Reading a charged and greasy binding site on an IPExxxVDY family protein

The target is an IPExxxVDY family protein from Listeria, and the binder is a small helical protein. The site poses a mixed chemical problem. Greasy and aromatic residues (Phe57, Cys59, Trp61, Leu74, Trp78) lie among many acids (Glu13, Glu75, Asp85, Asp87, Asp89, Glu131, Asp133), and a glycine-rich loop around Gly10 and Gly11 offers mostly backbone. A binder must cover the greasy patches, answer the negative charge and fit closely against the loop. The structures and binding outcomes below all come from computation; none was measured.

Target sequence: MKIILNKCFGGFELSHVAYLYLCEVKGIDVHSYLAESKDDTFHFKKIDKSYKKSNVFECVWYLKNELPKMELSLEENWDFLEHIDLDFDGANRADLDLIRTVEIFGEAANPIYSKLTIVEIPDGNDFIIHENDGFESVIYGLNLGKA

The starting binder, our first baseline, meets this site mainly with its second and third helices. Each candidate below is a swap or pair of swaps made on the current baseline, which changes only when a candidate is predicted to be better.

Starting binder sequence: SEEREEEIREAKERLAELLREMAEFVAAGGRSRERYERFVSRFRVKLIRLIAKFHRLKPRSHGILAYRAQALLPDANNPEIREQVERLLEEARR

Predicted complex (target, then binder):
Amino acid sequence: MKIILNKCFGGFELSHVAYLYLCEVKGIDVHSYLAESKDDTFHFKKIDKSYKKSNVFECVWYLKNELPKMELSLEENWDFLEHIDLDFDGANRADLDLIRTVEIFGEAANPIYSKLTIVEIPDGNDFIIHENDGFESVIYGLNLGKA
Amino acid sequence: SEEREEEIREAKERLAELLREMAEFVAAGGRSRERYERFVSRFRVKLIRLIAKFHRLKPRSHGILAYRAQALLPDANNPEIREQVERLLEEARR
């Protein structure tokens, strides 16, 4: 069975183009914004599929709802700021759509500090993902019980 | 439900743990650009996952704290934000 690990000291994260592809495959409507905070106010710029981040500090928010305006106070607008929740933890590291997305995009699936790597383990095993500062390894086999 | 209430409690505890880790990172200060950028990358992912959980589970107060932590994350290499992060941690523990 195939699973995906991050083999880089950073976060398990998809690039913008790969994230949007995965949403499309899963039939999830998504609204993408650059988000910047200033004095408890968030400033947004709507971005499309072609947007390319220039640095790690640029924060892309993947929201369920189209925003009513591009400058919002957090406390007054909580309901409009709901994020898409793509869960890749645990058994979901074997999600077929996720694996296919990484296979299709190759290096283009990686943001600056991610190295998404497909690893094969024997079928029918339970597995645990261990991480140190985002760098991941997999532990599998019949002896995963009492840890 | 009982399962939902346990999930909320676990998410709150995880937010407090993340804020404590962030406070320690900020307090140490003076990190190389690469180490700082790797921290931001790793930590942003964890905060976004919690924010999504708080939207689903509806503890608005802790979701707002998580958003505020995310807003401070670009300044994580600046020790001047330490007090702000510690205030978020105190609020998360209430």
């Amino acid at each position: 069975m195939k699973i995906i690990l991050n083999k880089c000291f950073g976060g398990f994260e998809l690039s913008h183009v790969a994230y949007l592809y995965l949403c499309e495959v899963k039939g999830i409507d998504v609204h993408s914004y650059l988000a910047e905070s200033k004095d408890d106010t968030f400033h947004f710029k709507k971005i499309d599929k072609s947007y390319k981040k220039s640095n790690v500090f640029e924060c892309v928010w993947y929201l369920k709802n189209e925003l009513p305006k591009m400058e919002l106070s957090l406390e007054e607008n909580w309901d409009f700021l709901e994020h898409i929740d793509l869960d890749f933890d645990g058994a979901n590291r074997a999600d077929l759509d996720l694996i296919r997305t990484v296979e299709i995009f190759g290096e283009a699936a990686n943001p600056i500090y991610s190295k998404l790597t497909i690893v094969e383990i024997p079928d029918g095993n339970d597995f645990i993902i261990h991480e140190n500062d985002g760098f991941e390894s997999v532990i599998y086999g019949l002896n995963l019980g009492k840890a | 439900s009982e399962e939902r209430e346990e999930e909320i409690r676990e998410a709150k505890e995880r937010l407090a743990e993340l804020l404590r880790e962030m406070a320690e990172f900020v307090a140490a200060g003076g990190r190389s650009r690469e180490r700082y950028e790797r921290f931001v990358s790793r930590f942003r992912v964890k905060l976004i996952r919690l924010i999504a959980k708080f939207h689903r589970l509806k503890p608005r107060s802790h979701g707002i704290l998580a958003y505020r932590a995310q807003a401070l994350l670009p300044d994580a290499n600046n020790p001047e934000i330490r007090e702000q992060v510690e205030r978020l941690l105190e609020e998360a523990r209430r």

Q: Will R42Y/R60K let the binder engage the target more strongly?

A: Yes, more strongly, by prediction, so both swaps are carried forward. On helix 2, Arg42 touches target Gly10 and Asp133 and forms a salt bridge with Asp133. Tyr42 gives up that bridge but keeps both contacts and adds Gly134. On helix 3, Lys60 keeps Arg60's hydrogen bond to the backbone of Glu75 and adds a salt bridge to its side chain, while binder Arg68 loses its own bridge there. A flat aromatic ring may suit the glycine loop, but the pair was tried together, so neither swap can claim the gain.

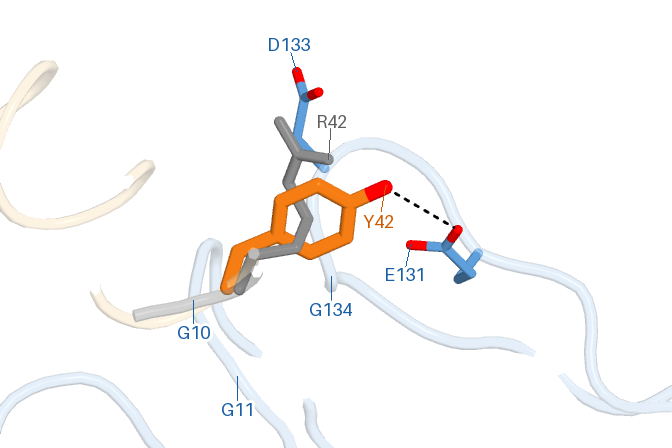
Close-up of R42Y, with target residues Gly10, Gly11, Glu131, Asp133 and Gly134; the old side chain is gray, the new one orange and the target blue. Throughout, dashed lines are the polar contacts of just the one model drawn; the discussion ignores those that don't recur across predictions.

Q: If we introduced R49F/Q70V, should we expect the binder to improve?

A: No, expect no meaningful change; the baseline stays. Arg49, on helix 2, touches Phe88, bridges Asp89 and bonds to the backbone of Phe12, though it also sits near the like charge of Arg93. Phe49 keeps only the contacts with Phe88 and Asp89. On helix 3, Val70 loses Gln70's contact with Trp61. Perhaps shedding the repulsion from Arg93 helps to offset the lost polar contacts.

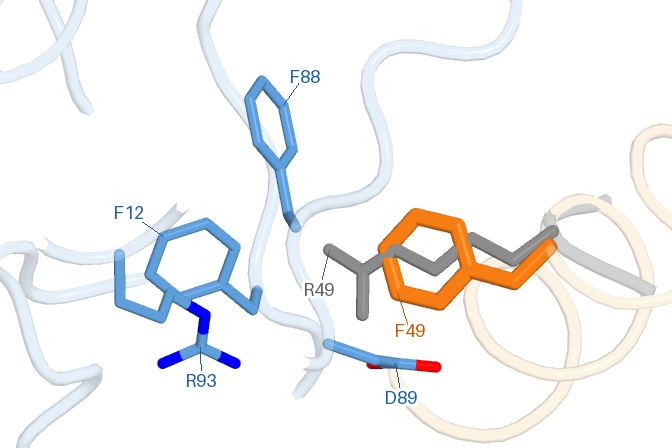
Close-up of R49F, with target residues Phe12, Phe88, Asp89 and Arg93.

Q: With respect to the target, would you kindly let me know whether the Y36I/K53R variant is predicted to be an improvement on the baseline?

A: No, roughly equal, so the baseline is unchanged. Tyr36, near the start of helix 2, rests against Phe57, and Ile36 does the same. Binder Lys53, further along that helix, has only marginal contact with Asp85 and Asp89, and Arg53 has no lasting contact at all. One greasy side chain seems able to stand in for another against Phe57.

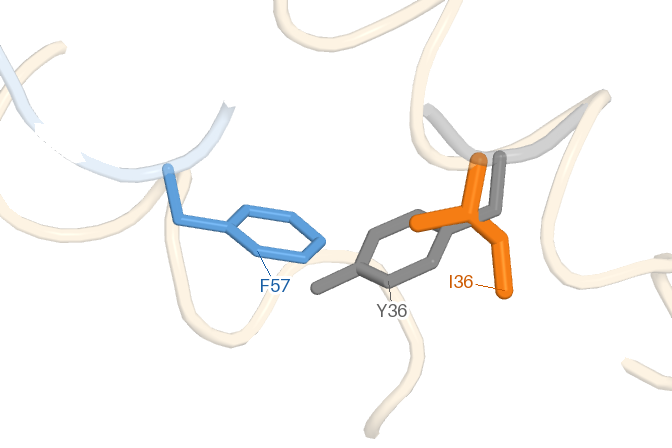
Close-up of Y36I, with target residue Phe57.

Q: Will R56Y/Q70L let the binder engage the target more strongly?

A: No, about as strongly, according to the model, and neither swap is kept. Arg56, late in helix 2, only grazes Asp85, and Tyr56 loses even that. Leu70 keeps Gln70's contact with Trp61. Nearby, binder Arg44 gains a salt bridge with Glu13 but loses touch with Phe57 and the backbone of Glu58. With so little changed at the swapped positions, a flat result is unsurprising.

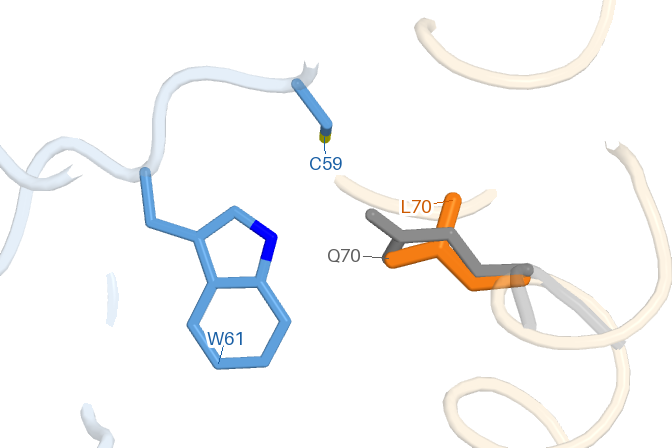
Close-up of Q70L, with target residues Cys59 and Trp61.

Q: If we introduced Y36Q/R44K, should we expect the binder to improve?

A: No, expect no meaningful change; the baseline holds. Gln36 still touches Phe57 despite being polar. Arg44, in the middle of helix 2, bonds to the backbone of Val56, Phe57 and Glu58 and touches Phe57 and Cys59. Lys44 retains only the bond to Val56, and remains close to the like charge of target Lys53. That is a clear loss of contacts, and they don't explain why the prediction fails to move.

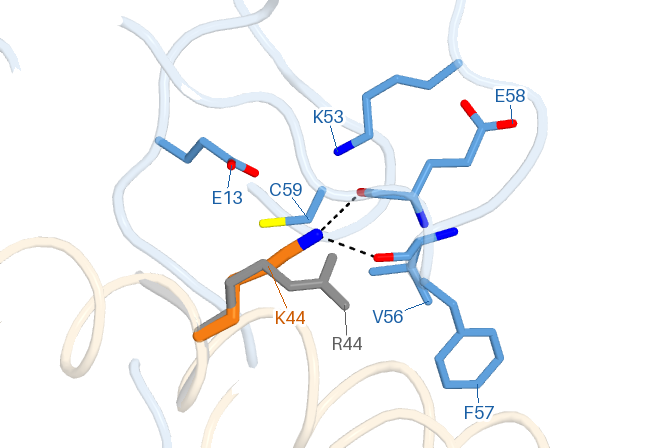
Close-up of R44K, with target residues Glu13, Lys53, Val56, Phe57, Glu58 and Cys59.

Q: With respect to the target, would you kindly let me know whether the V45A/I48M variant is predicted to be an improvement on the baseline?

A: Yes, an improvement, and both swaps join the baseline. On helix 2, the smaller Ala45 still touches Gly11 and Glu13, as Val45 does. Ile48 touches His83, whereas Met48 reaches Cys59 and Trp61 instead. Binder Phe39 also gains contact with Asp133, and Val40 with Val56. Methionine's long, nonpolar side chain plausibly suits the greasy Cys59 and Trp61, but the two swaps are not separated.

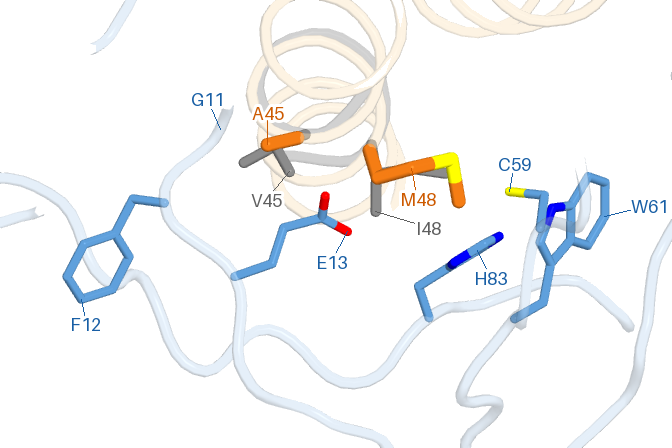
Close-up of V45A and I48M, with target residues Gly11, Phe12, Glu13, Cys59, Trp61 and His83.

Q: Will E80A/R94Q let the binder engage the target more strongly?

A: No, about as strongly, as far as the model can tell, so the baseline stands. Glu80 is on helix 4 and Arg94 is at the very end of the chain. Neither touches the target before or after the swap. Both swaps alter the binder's charge, but apparently too far from the site to matter.

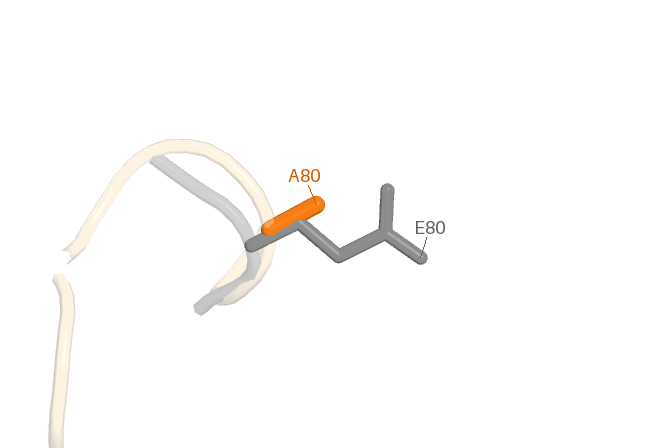
Close-up of E80A, with no target residue near enough to be drawn.

Q: If we introduced Y36F/G63S, should we expect the binder to improve?

A: No, expect no meaningful change, and the baseline carries on. Phe36 keeps the contact with Phe57, so Tyr36's hydroxyl seems dispensable. On helix 3, Gly63 hardly meets Trp78, while Ser63 touches it and forms a hydrogen bond. Against that, Phe39 loses Asp133 and Lys60 loses its packing on Glu75, which may cancel the gain.

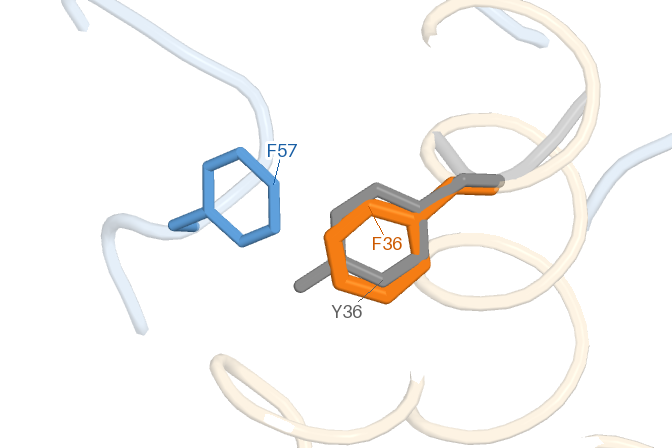
Close-up of Y36F, with target residue Phe57.

Q: With respect to the target, would you kindly let me know whether the K60R/I64K variant is predicted to be an improvement on the baseline?

A: No, roughly equal; the baseline is kept. Both residues are on helix 3. Arg60 gives up the bond to the backbone of Glu75 and bridges Asp79 instead, still touching Trp78. Ile64 touches Leu74, Glu75 and Trp78; Lys64 stays on Leu74 and Trp78 and bridges Glu75. The new charge pairs probably do no more than replace what is lost.

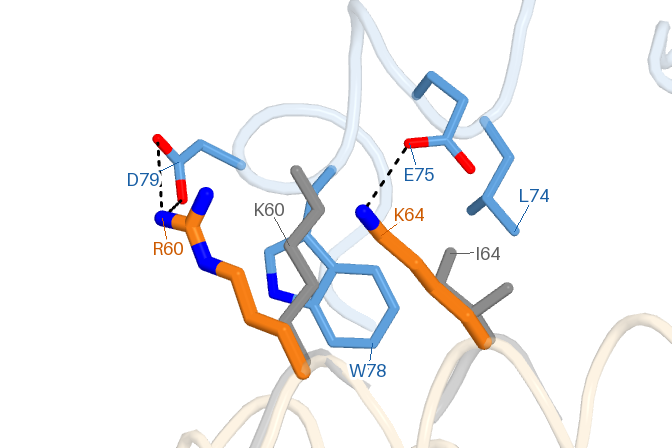
Close-up of I64K and K60R, with target residues Leu74, Glu75, Trp78 and Asp79.

Q: Will R38L/Y42E let the binder engage the target more strongly?

A: No, less strongly, the model predicts, so the baseline remains. On helix 2, Leu38 still touches Phe9 and Tyr113 but loses Arg38's hydrogen bond to the backbone of Phe9. Tyr42 touches Gly10, Glu131, Asp133 and Gly134 and bonds to Glu131. Glu42 stays in the same area and bonds to the backbone of Gly134, but its negative charge now lies near Glu131 and Asp133. That repulsion is a likely cost, though the lost Arg38 bond may share the blame.

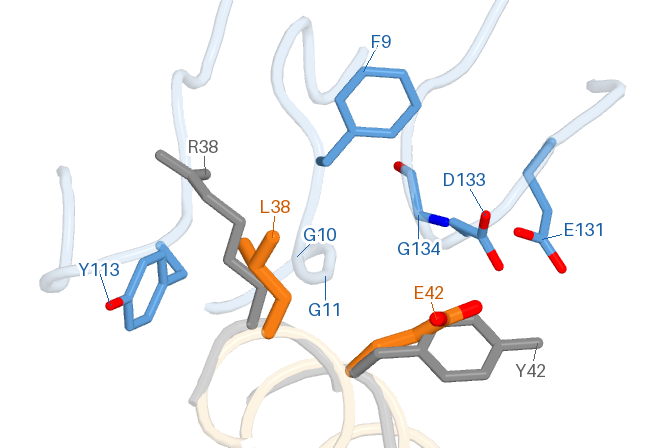
Close-up of Y42E and R38L, with target residues Phe9, Gly10, Gly11, Tyr113, Glu131, Asp133 and Gly134.

Q: If we introduced I64M/R68Q, should we expect the binder to improve?

A: No, expect no meaningful change; the baseline stays in place. On helix 3, Met64 keeps Ile64's contacts with Leu74 and Trp78 but not Glu75. Gln68, being uncharged, loses Arg68's salt bridge with Glu75 and has no steady contact. Lys60 still bridges the gap in part by holding Glu75, which may be why the loss costs little.

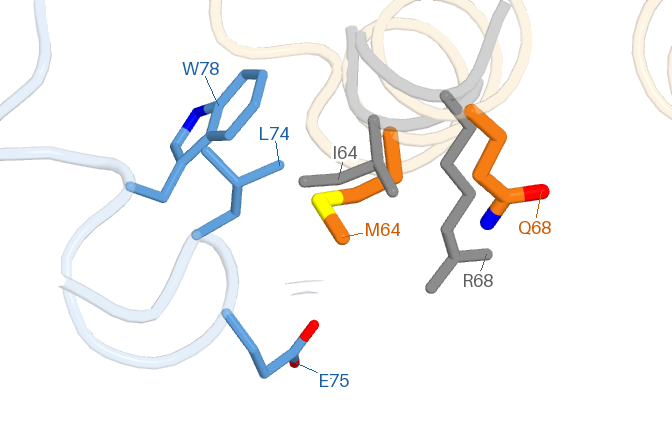
Close-up of I64M and R68Q, with target residues Leu74, Glu75 and Trp78.

Q: With respect to the target, would you kindly let me know whether the R44Y/K46S variant is predicted to be an improvement on the baseline?

A: No, roughly equal, and the baseline is retained. Arg44 bridges Glu13, bonds to the backbone of Val56 and Glu58, and touches Cys59; Tyr44 keeps only Cys59. Also on helix 2, Lys46 bridges Glu131, and Ser46 is too short to do so. Binder Arg14, on helix 1, picks up a bridge to Glu131, which may soften the loss.

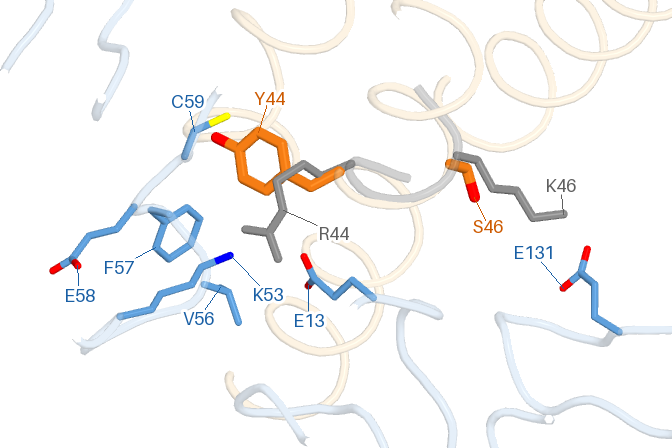
Close-up of R44Y and K46S, with target residues Glu13, Lys53, Val56, Phe57, Glu58, Cys59 and Glu131.

Q: Will Y42T/H55E let the binder engage the target more strongly?

A: No, far less strongly, in the model's estimate; the baseline is untouched. Thr42 bonds to the backbone of Gly10 but loses Tyr42's contacts with Glu131, Asp133 and Gly134. Late in helix 2, His55 touches Trp78, Leu81 and Glu82 and bonds to the backbone of Leu81. Glu55 leaves Trp78 and Leu81 for His83, and stays beside the like-charged Glu82. Losing aromatic contact at both places probably hurts, but the shares can't be divided.

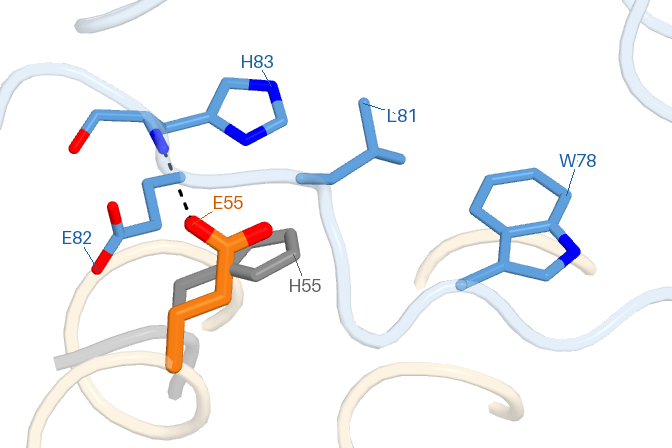
Close-up of H55E, with target residues Trp78, Leu81, Glu82 and His83.

Q: If we introduced F39K/V40F, should we expect the binder to improve?

A: No, expect no meaningful change, so the baseline persists. On helix 2, Phe39 touches Asp133, and Lys39 bridges it instead. Phe40 keeps Val40's contact with Phe57 but loses Val56. Elsewhere Met48 loses Cys59, so the new charge pair may simply be balanced by lost greasy contact.

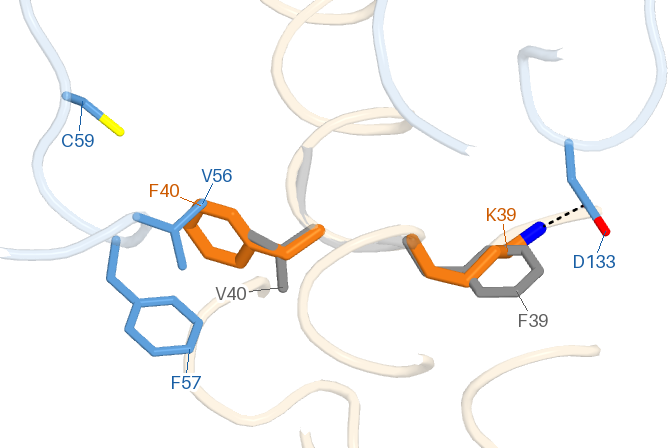
Close-up of V40F and F39K, with target residues Val56, Phe57, Cys59 and Asp133.

Q: With respect to the target, would you kindly let me know whether the F39K/K60W variant is predicted to be an improvement on the baseline?

A: No, roughly equal; the baseline stands. Lys39 again bridges Asp133. Trp60 still touches Glu75 and Trp78 but, unlike Lys60, makes no bond to the backbone of Glu75. Binder Lys53 also loses a bridge to Asp87. Gains and losses in polar contact seem to balance.

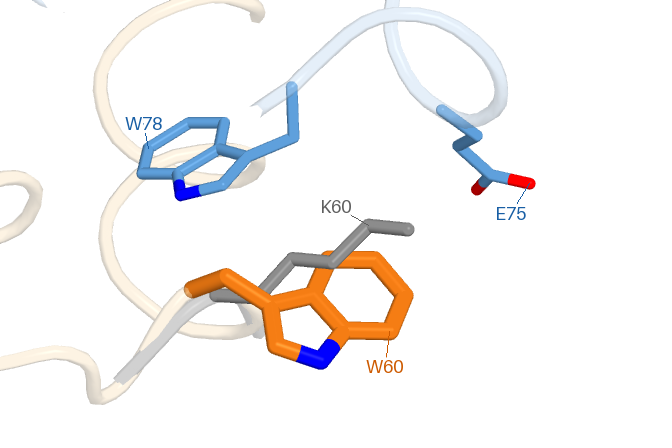
Close-up of K60W, with target residues Glu75 and Trp78.

The best design overall is therefore the baseline carrying R42Y/R60K/V45A/I48M, predicted to bind better than the starting binder.

Final binder sequence: SEEREEEIREAKERLAELLREMAEFVAAGGRSRERYERFVSYFRAKLMRLIAKFHRLKPKSHGILAYRAQALLPDANNPEIREQVERLLEEARR

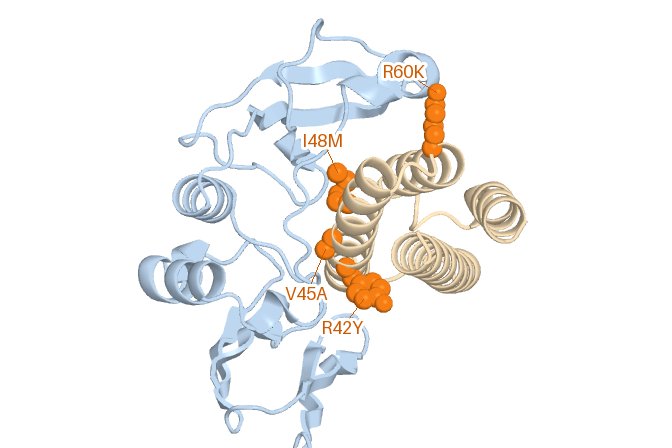
The whole final complex, with the target pale blue, the binder pale orange and the side chains that differ from the start shown as orange spheres.

What does this target want from a binder? The predictions favor an aromatic side chain at position 42, against Gly10, Asp133 and Gly134. Tyrosine arrives there with a gain, while glutamate and threonine both come with losses, though always alongside a second swap. They also favor keeping His55 against Trp78 and Leu81, and Arg38 on the backbone of Phe9, with the same doubt. At 45 and 48, a small alanine and a long, nonpolar methionine are favored as a pair, the latter facing Cys59 and Trp61.

Other positions look forgiving. Position 36 accepts greasy or polar side chains against Phe57, and 60 and 64 accept several kinds beside Glu75 and Trp78. Single salt bridges from 44, 46 or 68 appear replaceable, at least one or two at a time. The main thing to avoid is negative charge facing the acids, especially near Glu131 and Asp133 and probably beside Glu82. A new positive charge that finds an acid, as at 39 or 64, is tolerated but is not predicted to help by itself.